Side-chain requirements for an antibody Fv against malonate decarboxylase acyl carrier protein

The site considered here on malonate decarboxylase acyl carrier protein poses a mixed chemical problem. A helix presents proline, glycine and methionine residues alongside charged and polar side chains, and the adjoining loops expose backbone groups. A binder has to cover the nonpolar surface while compensating the polar groups that it shields from water. All structures and binding outcomes below are computational predictions, and none has been measured.

Target sequence: MESFLFTHPATKSIDRPAHVGVVGSGDLEIILEPNDQATVEVSIRTHVTGHKATWEAVIKRFFEQHDIAANVKINDFGATPGMVAMRLAQAVEVSSYD

Starting Fv: VH: QVQLQESGPGLVKPSETLSLTCTVSGFNIKYYDIHWVRQAPGKGLEWLGVILTQGTKIYNTPFTSRLTISVDTSKNQFSLKLSSVTAADTAVYYCARYSSNALLHWGQGTLVTVSS VL: EIVLTQSPDFQSVTPKEKVTITCRASQSIDIFLHWYQQKPDQSPKLLIKHASQLISGIPSRFSGSGSGTDFTLTINSLEAEDAATYYCQQEVGVPYTFGQGTKLEIK

The predicted pose of the binder on its target:
Amino acid sequence: MESFLFTHPATKSIDRPAHVGVVGSGDLEIILEPNDQATVEVSIRTHVTGHKATWEAVIKRFFEQHDIAANVKINDFGATPGMVAMRLAQAVEVSSYD
Amino acid sequence: QVQLQESGPGLVKPSETLSLTCTVSGFNIKYYDIHWVRQAPGKGLEWLGVILTQGTKIYNTPFTSRLTISVDTSKNQFSLKLSSVTAADTAVYYCARYSSNALLHWGQGTLVTVSS
Amino acid sequence: EIVLTQSPDFQSVTPKEKVTITCRASQSIDIFLHWYQQKPDQSPKLLIKHASQLISGIPSRFSGSGSGTDFTLTINSLEAEDAATYYCQQEVGVPYTFGQGTKLEIK
Repeated sequence: MESFLFTHPATKSIDRPAHVGVVGSGDLEIILEPNDQATVEVSIRTHVTGHKATWEAVIKRFFEQHDIAANVKINDFGATPGMVAMRLAQAVEVSSYD
Repeated sequence: QVQLQESGPGLVKPSETLSLTCTVSGFNIKYYDIHWVRQAPGKGLEWLGVILTQGTKIYNTPFTSRLTISVDTSKNQFSLKLSSVTAADTAVYYCARYSSNALLHWGQGTLVTVSS
Repeated sequence: EIVLTQSPDFQSVTPKEKVTITCRASQSIDIFLHWYQQKPDQSPKLLIKHASQLISGIPSRFSGSGSGTDFTLTINSLEAEDAATYYCQQEVGVPYTFGQGTKLEIK
């Protein structure tokens, strides 16, 4: 089990909290909550060790392309980086009224 | 038993819209992401996009203006529409279910030819 | 977009020989590379996920290795039924991308 934190500047708040994904092998759970800061703060807990650099690269690329200010909690059960990116996109969509 | 089956028109005229369906059985479609991949004759595989659980769609960049992926849960059907087609869109089109960290279950594919 | 380059494009092979196919990624994809087999007029069939994990039901003569940018699929004792086109696919970046394919023929 590894845990780490990523922070990125952001300017646009989310409209509502979001909870996506599943607690199951090969997937991940993502919770987005509004914050009152000009950042996105990503807290990651993963059951698969040895991929920190890959996680950092995926998270950085995603939030460079998606300007949201939120607290993001990720609970990973062995998802691939592509699945991570897709679940993050889903979470951002759910967090918008439209 | 997981099954996916594509069906489509076979032949589409240039500038028209290509429409395909993927009929599925053997699993609850609410819990699985469905991807679309195509293969031009004699060429490699090209990822088109995905419809995620709860309806979020992600398209490969060249197709964002022309591609629509959708689902009809009452019919166990996924659909793909590609507008303004040209000969370059001639391909075998596949739907595939993501499971076990990969595209594990594929349909048999359906050939669509774009020709006058 | 992550480009995958396979080598060779085509190889004529003899039964029982060891065959090696390579896939190189334009940037690190860690271990998140899959291998597919496609026979004529069939859909792709997943052989190996995550560089080296053999899929249930796939013969043990197939193996995979590599991480980062350089990956290898090996068939340790080729059988006639292994004549097919082989594709690598990455699952780090969206869009997902495939290598251009490697066609194996029996000679």

Binder residues carry the prefix H: for the heavy chain or L: for the light chain, and residues without a prefix belong to the target. Numbering runs sequentially along each chain. The starting Fv is the current lead until a variant outranks it.

Benchmarked against the current lead, the H:Asp33→Glu variant ranks about equally for predicted binding. The aspartate, in CDR-H1, forms a salt bridge with Arg87. Glutamate keeps the charge and adds one methylene, but the Fv is modelled in a different pose, where the salt bridge is to Arg45. The similar ranking therefore does not show that the two acids are interchangeable opposite Arg87. Aspartate is retained.

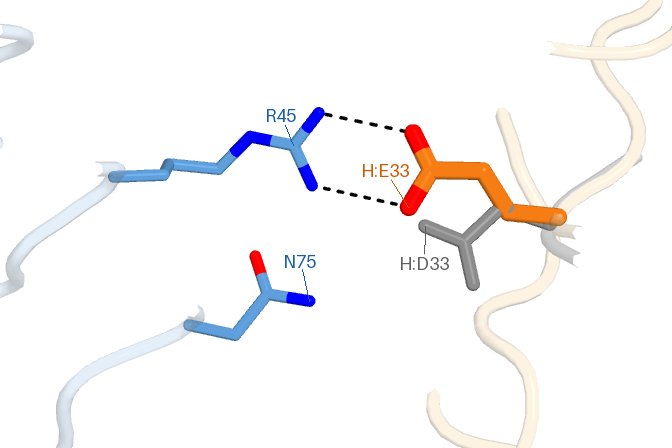
H:Asp33→Glu, with the earlier binder laid onto the new pose, the old side chain in gray, the new one in orange and target residues Arg45 and Asn75 in blue. These views use one predicted model apiece and draw its polar contacts as dashes; the text follows the consensus of the predictions, so the two can differ.

After H:Val50→Leu, the binder is predicted to bind more loosely. This CDR-H2 valine is one of several side chains gathered around Met86, together with H:Trp47, H:Leu52 and H:Ile58. The leucine variant cannot be placed reliably on the target, so its contacts are unknown. One plausible reading is that the cluster has no room for a longer side chain.

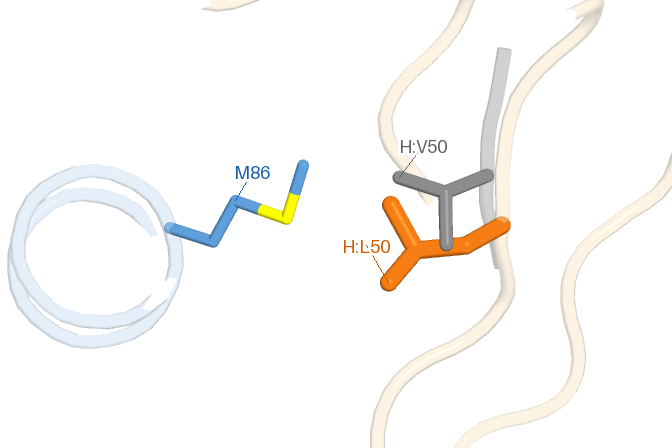
H:Val50→Leu, shown with target residue Met86.

H:Val50→Met, applied to the same lead, yields a much looser predicted binder. Again no dependable structure shows what replaces the valine contact with Met86. Leucine and methionine are both hydrophobic and both reach farther than valine, which suggests that compact shape matters here and that flexibility does not make up for extra length. Valine stays.

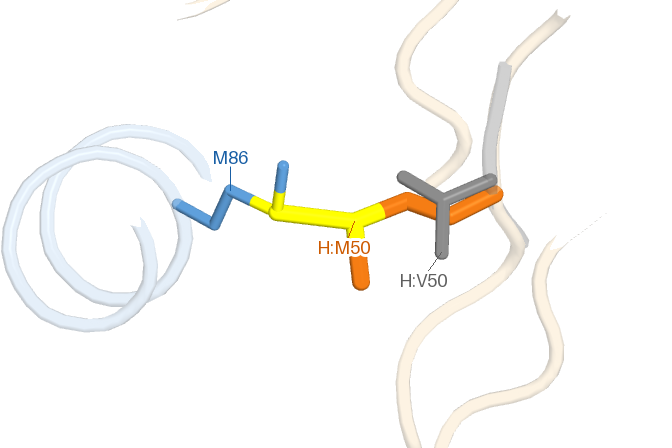
H:Val50→Met, shown with target residue Met86.

L:Asp30→Tyr is flagged as probably neutral for predicted affinity. In CDR-L1, the aspartate hydrogen-bonds to His51 and Thr54, whereas tyrosine simply rests against Thr54. The contact of L:Ile31 with His51 also disappears, as does a hydrogen bond from H:Asn101 to the Gly26 backbone. The ring's packing may offset these losses, but the mutation is not carried forward.

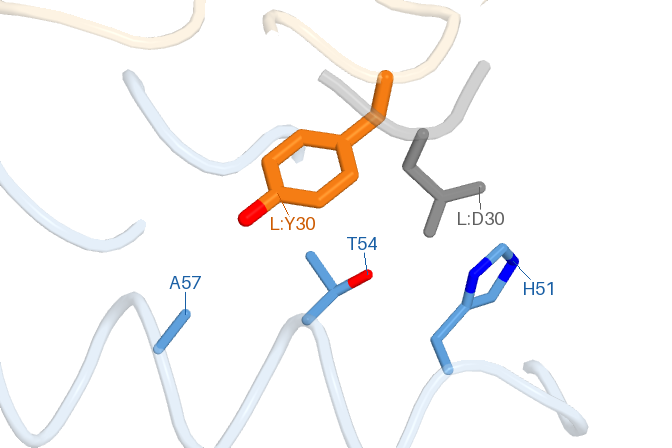
L:Asp30→Tyr, with target residues His51, Thr54 and Ala57.

With H:Leu52→Asn, the predicted affinity for the target falls sharply. The CDR-H2 leucine lies against both Met86 and Gln90, and the asparagine variant has no trustworthy modelled pose. Asparagine is similarly branched but polar, so the likely cost is the loss of nonpolar cover for the methionine. Leucine is retained.

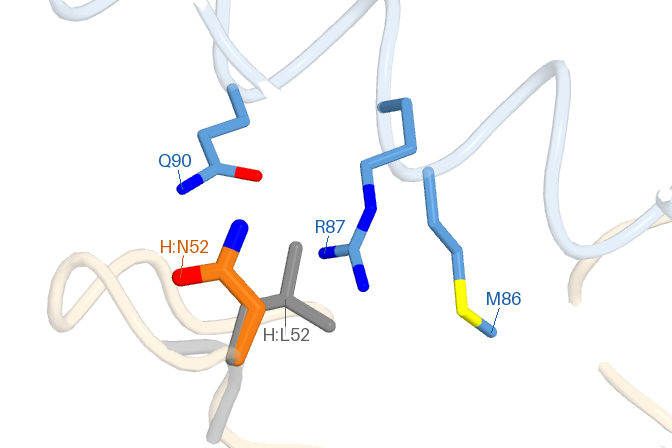
H:Leu52→Asn, with the variant laid onto the earlier design's pose beside target residues Met86, Arg87 and Gln90.

Compared with the current lead, the L:Val92→Tyr variant ranks higher for predicted binding. Valine at this CDR-L3 position contacts only Pro81, while tyrosine keeps that contact and extends to Thr54. Nearby, L:Val94 gains contact with Gly82, although H:Asn101 no longer lies against Thr80. Aromatic rings generally sit well on proline, and the broader coverage plausibly accounts for the gain. This variant becomes the current lead.

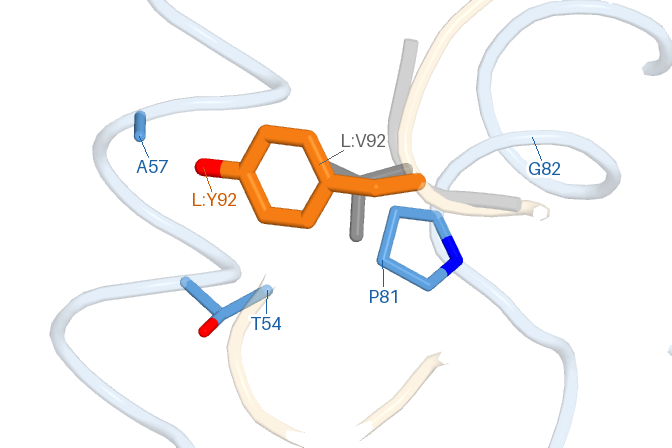
L:Val92→Tyr, with target residues Thr54, Ala57, Pro81 and Gly82.

After L:Tyr96→Phe, the binder is predicted to bind much more tightly. The CDR-L3 tyrosine sits against Gly82 and Met86, and phenylalanine keeps both contacts while adding Met83. The two side chains differ only by a hydroxyl, which is costly to bury without a hydrogen-bond partner. Its removal probably lets the ring settle against the two methionines. The mutation joins L:Tyr92 in the current lead.

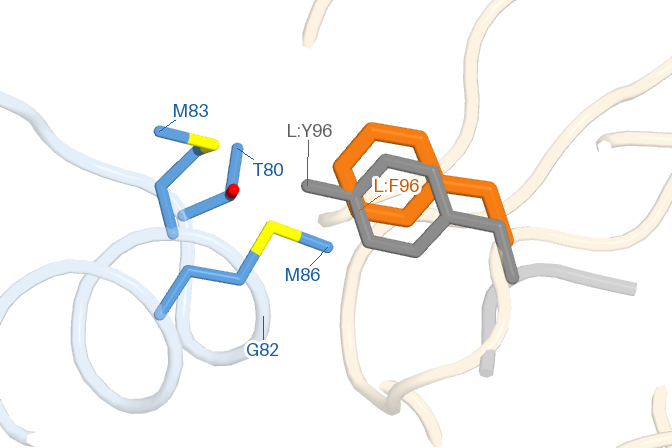
L:Tyr96→Phe, with target residues Thr80, Gly82, Met83 and Met86.

H:Tyr31→Gln, applied to this binder, yields a tighter predicted complex. The CDR-H1 tyrosine only grazes the stretch from Val22 to Ser25, whereas glutamine packs against Val23. A slender, flexible side chain may follow this loop more closely than a rigid ring can, although no new hydrogen bond appears. The mutation is carried forward with the two in the light chain.

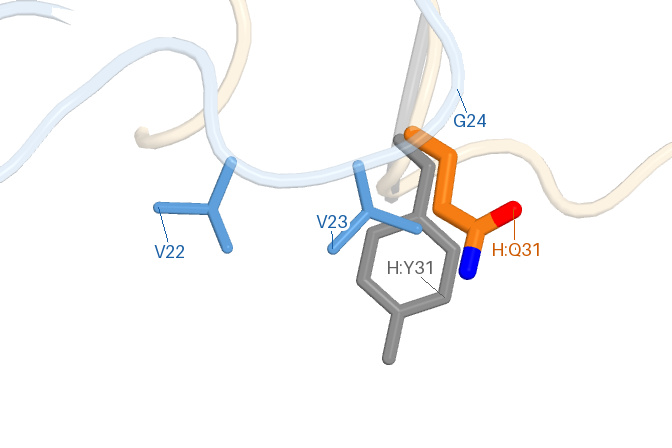
H:Tyr31→Gln, with target residues Val22, Val23 and Gly24.

L:Phe32→Ser registers as making little difference to computed affinity. The CDR-L1 phenylalanine covers Thr80 and Pro81, which serine hardly reaches, and L:His50 also loses its contact with Thr80. The contacts do not explain why the lost packing costs so little. The current lead is unchanged.

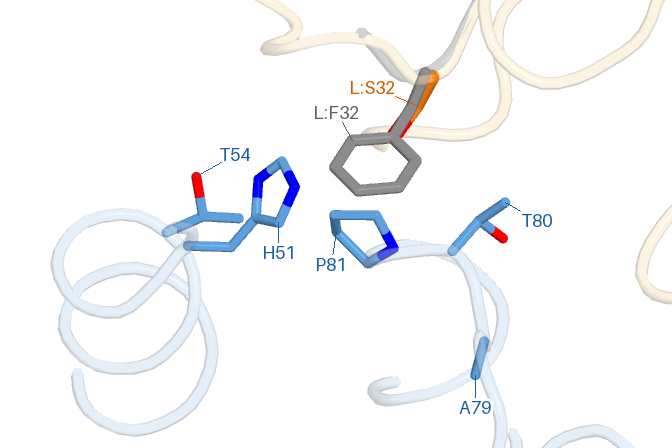
L:Phe32→Ser, with target residues including Ala79, Thr80 and Pro81.

With L:Phe32→Asn, predicted affinity stays about where it was. Asparagine keeps the ring's contact with Pro81 but not with Thr80. L:His50 again loses Thr80, while H:Asn101 gains packing against Gly78. Since two smaller polar residues are tolerated, the ring appears dispensable in this background, though phenylalanine remains in the lead.

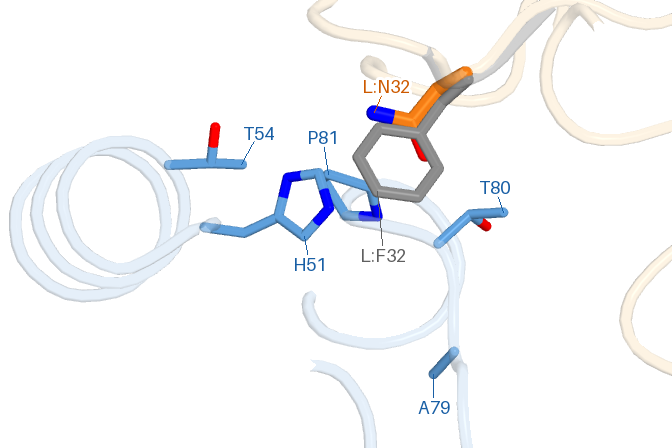
L:Phe32→Asn, with target residues including Ala79, Thr80 and Pro81.

Set against the current lead, the H:Thr53→Tyr variant ranks about equally for modelled binding. The CDR-H2 threonine hydrogen-bonds to Gln90 through both its backbone and its side chain. Tyrosine keeps the backbone bond, lies against Gly21 and Arg87, and hydrogen-bonds to the Gly21 backbone. These additions may only balance the lost side-chain bond to Gln90, and threonine is retained.

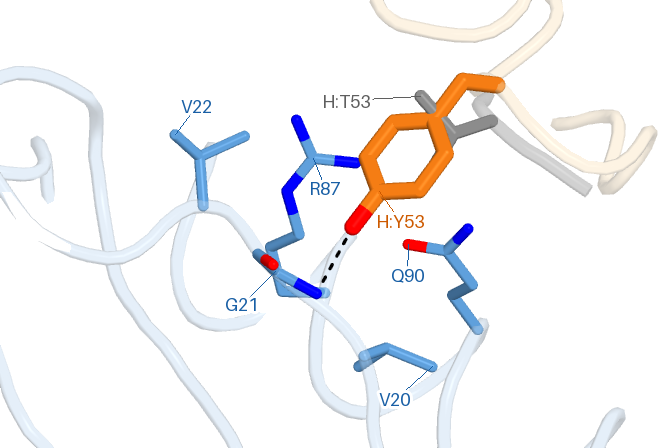
H:Thr53→Tyr, with target residues including Gly21, Arg87 and Gln90.

After H:Asn101→Ile, the binder is expected to bind more loosely. In the current lead, this CDR-H3 asparagine rests against Asp27 and hydrogen-bonds to the Gly78 backbone. Isoleucine touches Gly78, but its side chain cannot form a hydrogen bond. It probably covers polar groups in the loop without offering them a partner, and it is not adopted.

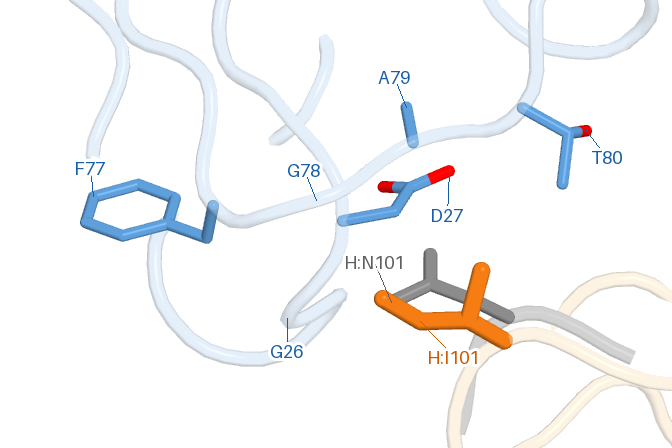
H:Asn101→Ile, with target residues including Asp27, Gly78 and Thr80.

L:Val94→Trp, introduced into the current lead, yields a far looser predicted binder. The CDR-L3 valine fits against Gly82 and Met86. With tryptophan, the Fv takes a different pose, in which the indole contacts Met1 and Arg45. The large ring presumably cannot fit where valine meets the helix, so valine stays.

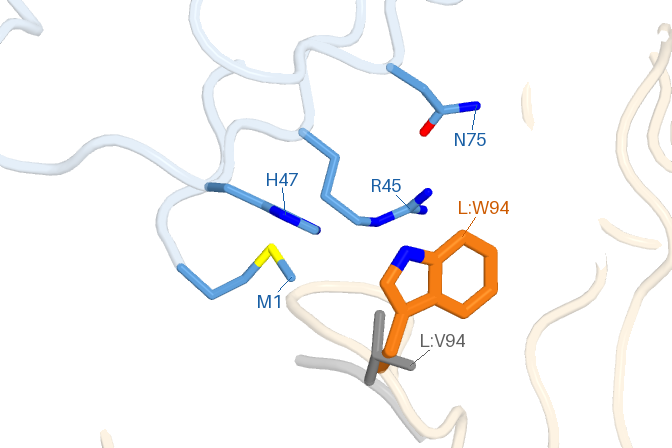
L:Val94→Trp, with the earlier binder laid onto the new pose beside target residues Met1, Arg45, His47 and Asn75.

H:Gln54→Arg is flagged as unlikely to change predicted affinity. The CDR-H2 glutamine makes only glancing contact with His19, Val20, Gln90 and Val94 of the target. Arginine hydrogen-bonds to the His19 backbone and lies against the target's Val94, and a close approach between the like charges of H:Asp33 and Asp27 disappears. These apparently favorable changes bring no clear gain, perhaps because ordering a long side chain has its own cost. Glutamine is retained.

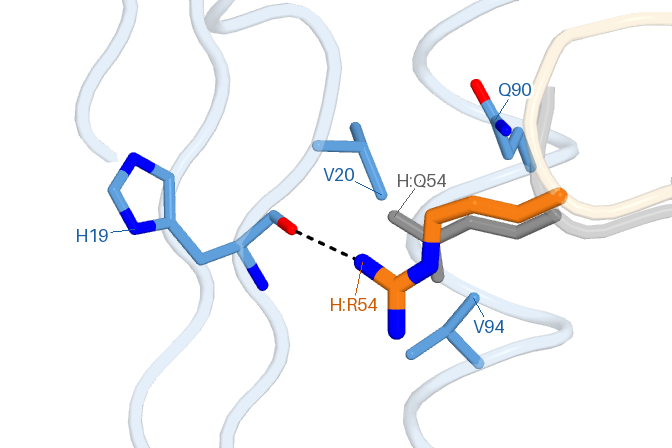
H:Gln54→Arg, with target residues His19, Val20, Gln90 and Val94.

With H:Thr56→Asn, computed affinity remains about the same. The CDR-H2 threonine contacts Gln90 and Glu93 and hydrogen-bonds to the latter. Asparagine preserves these interactions and adds a hydrogen bond to Gln90, but H:Leu52 loses its contact with Met86. The two effects may cancel, and the lead does not change.

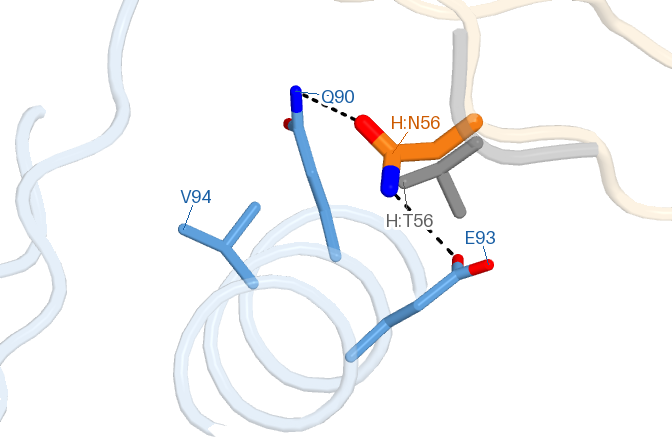
H:Thr56→Asn, with target residues Gln90, Glu93 and Val94.

The best design overall combines L:Val92→Tyr, L:Tyr96→Phe and H:Tyr31→Gln. It ranks far above the starting Fv for predicted binding, and its interface is modelled with confidence. In this model L:Phe96 contacts Gly82 and Met86, while Met83 is covered by H:Tyr98.

Final Fv: VH: QVQLQESGPGLVKPSETLSLTCTVSGFNIKQYDIHWVRQAPGKGLEWLGVILTQGTKIYNTPFTSRLTISVDTSKNQFSLKLSSVTAADTAVYYCARYSSNALLHWGQGTLVTVSS VL: EIVLTQSPDFQSVTPKEKVTITCRASQSIDIFLHWYQQKPDQSPKLLIKHASQLISGIPSRFSGSGSGTDFTLTINSLEAEDAATYYCQQEYGVPFTFGQGTKLEIK

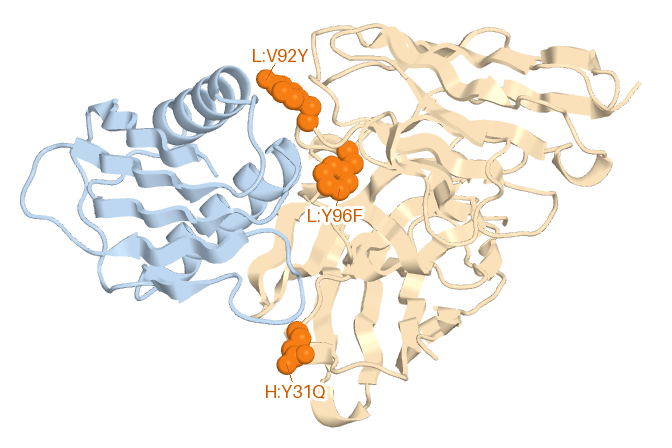
The whole final complex, with the target in pale blue, the binder in pale orange and the side chains that differ from the start as orange spheres.

The predictions favor a closely fitted nonpolar center over Gly82, Met83 and Met86. Its preferred residues are a hydroxyl-free ring at L:Phe96, compact side chains at H:Val50 and L:Val94, and a hydrophobic one at H:Leu52. Around this center they favor an aromatic L:Tyr92 spanning Pro81 and Thr54, a flexible H:Gln31 against Val23, and a polar H:Asn101 that can bond to the Gly78 backbone. The final model also retains the H:Asp33 salt bridge to Arg87 and hydrogen bonds from L:Glu91 to Thr80 and Gly82, although no variant isolates their contributions.

L:Asp30, L:Phe32, H:Thr53, H:Gln54 and H:Thr56 tolerate the replacements tested, and extra contacts there do not clearly raise predicted affinity. The predictions disfavor lengthening H:Val50, placing a bulky ring at L:Val94, making H:Leu52 polar and exchanging the amide of H:Asn101 for a hydrocarbon.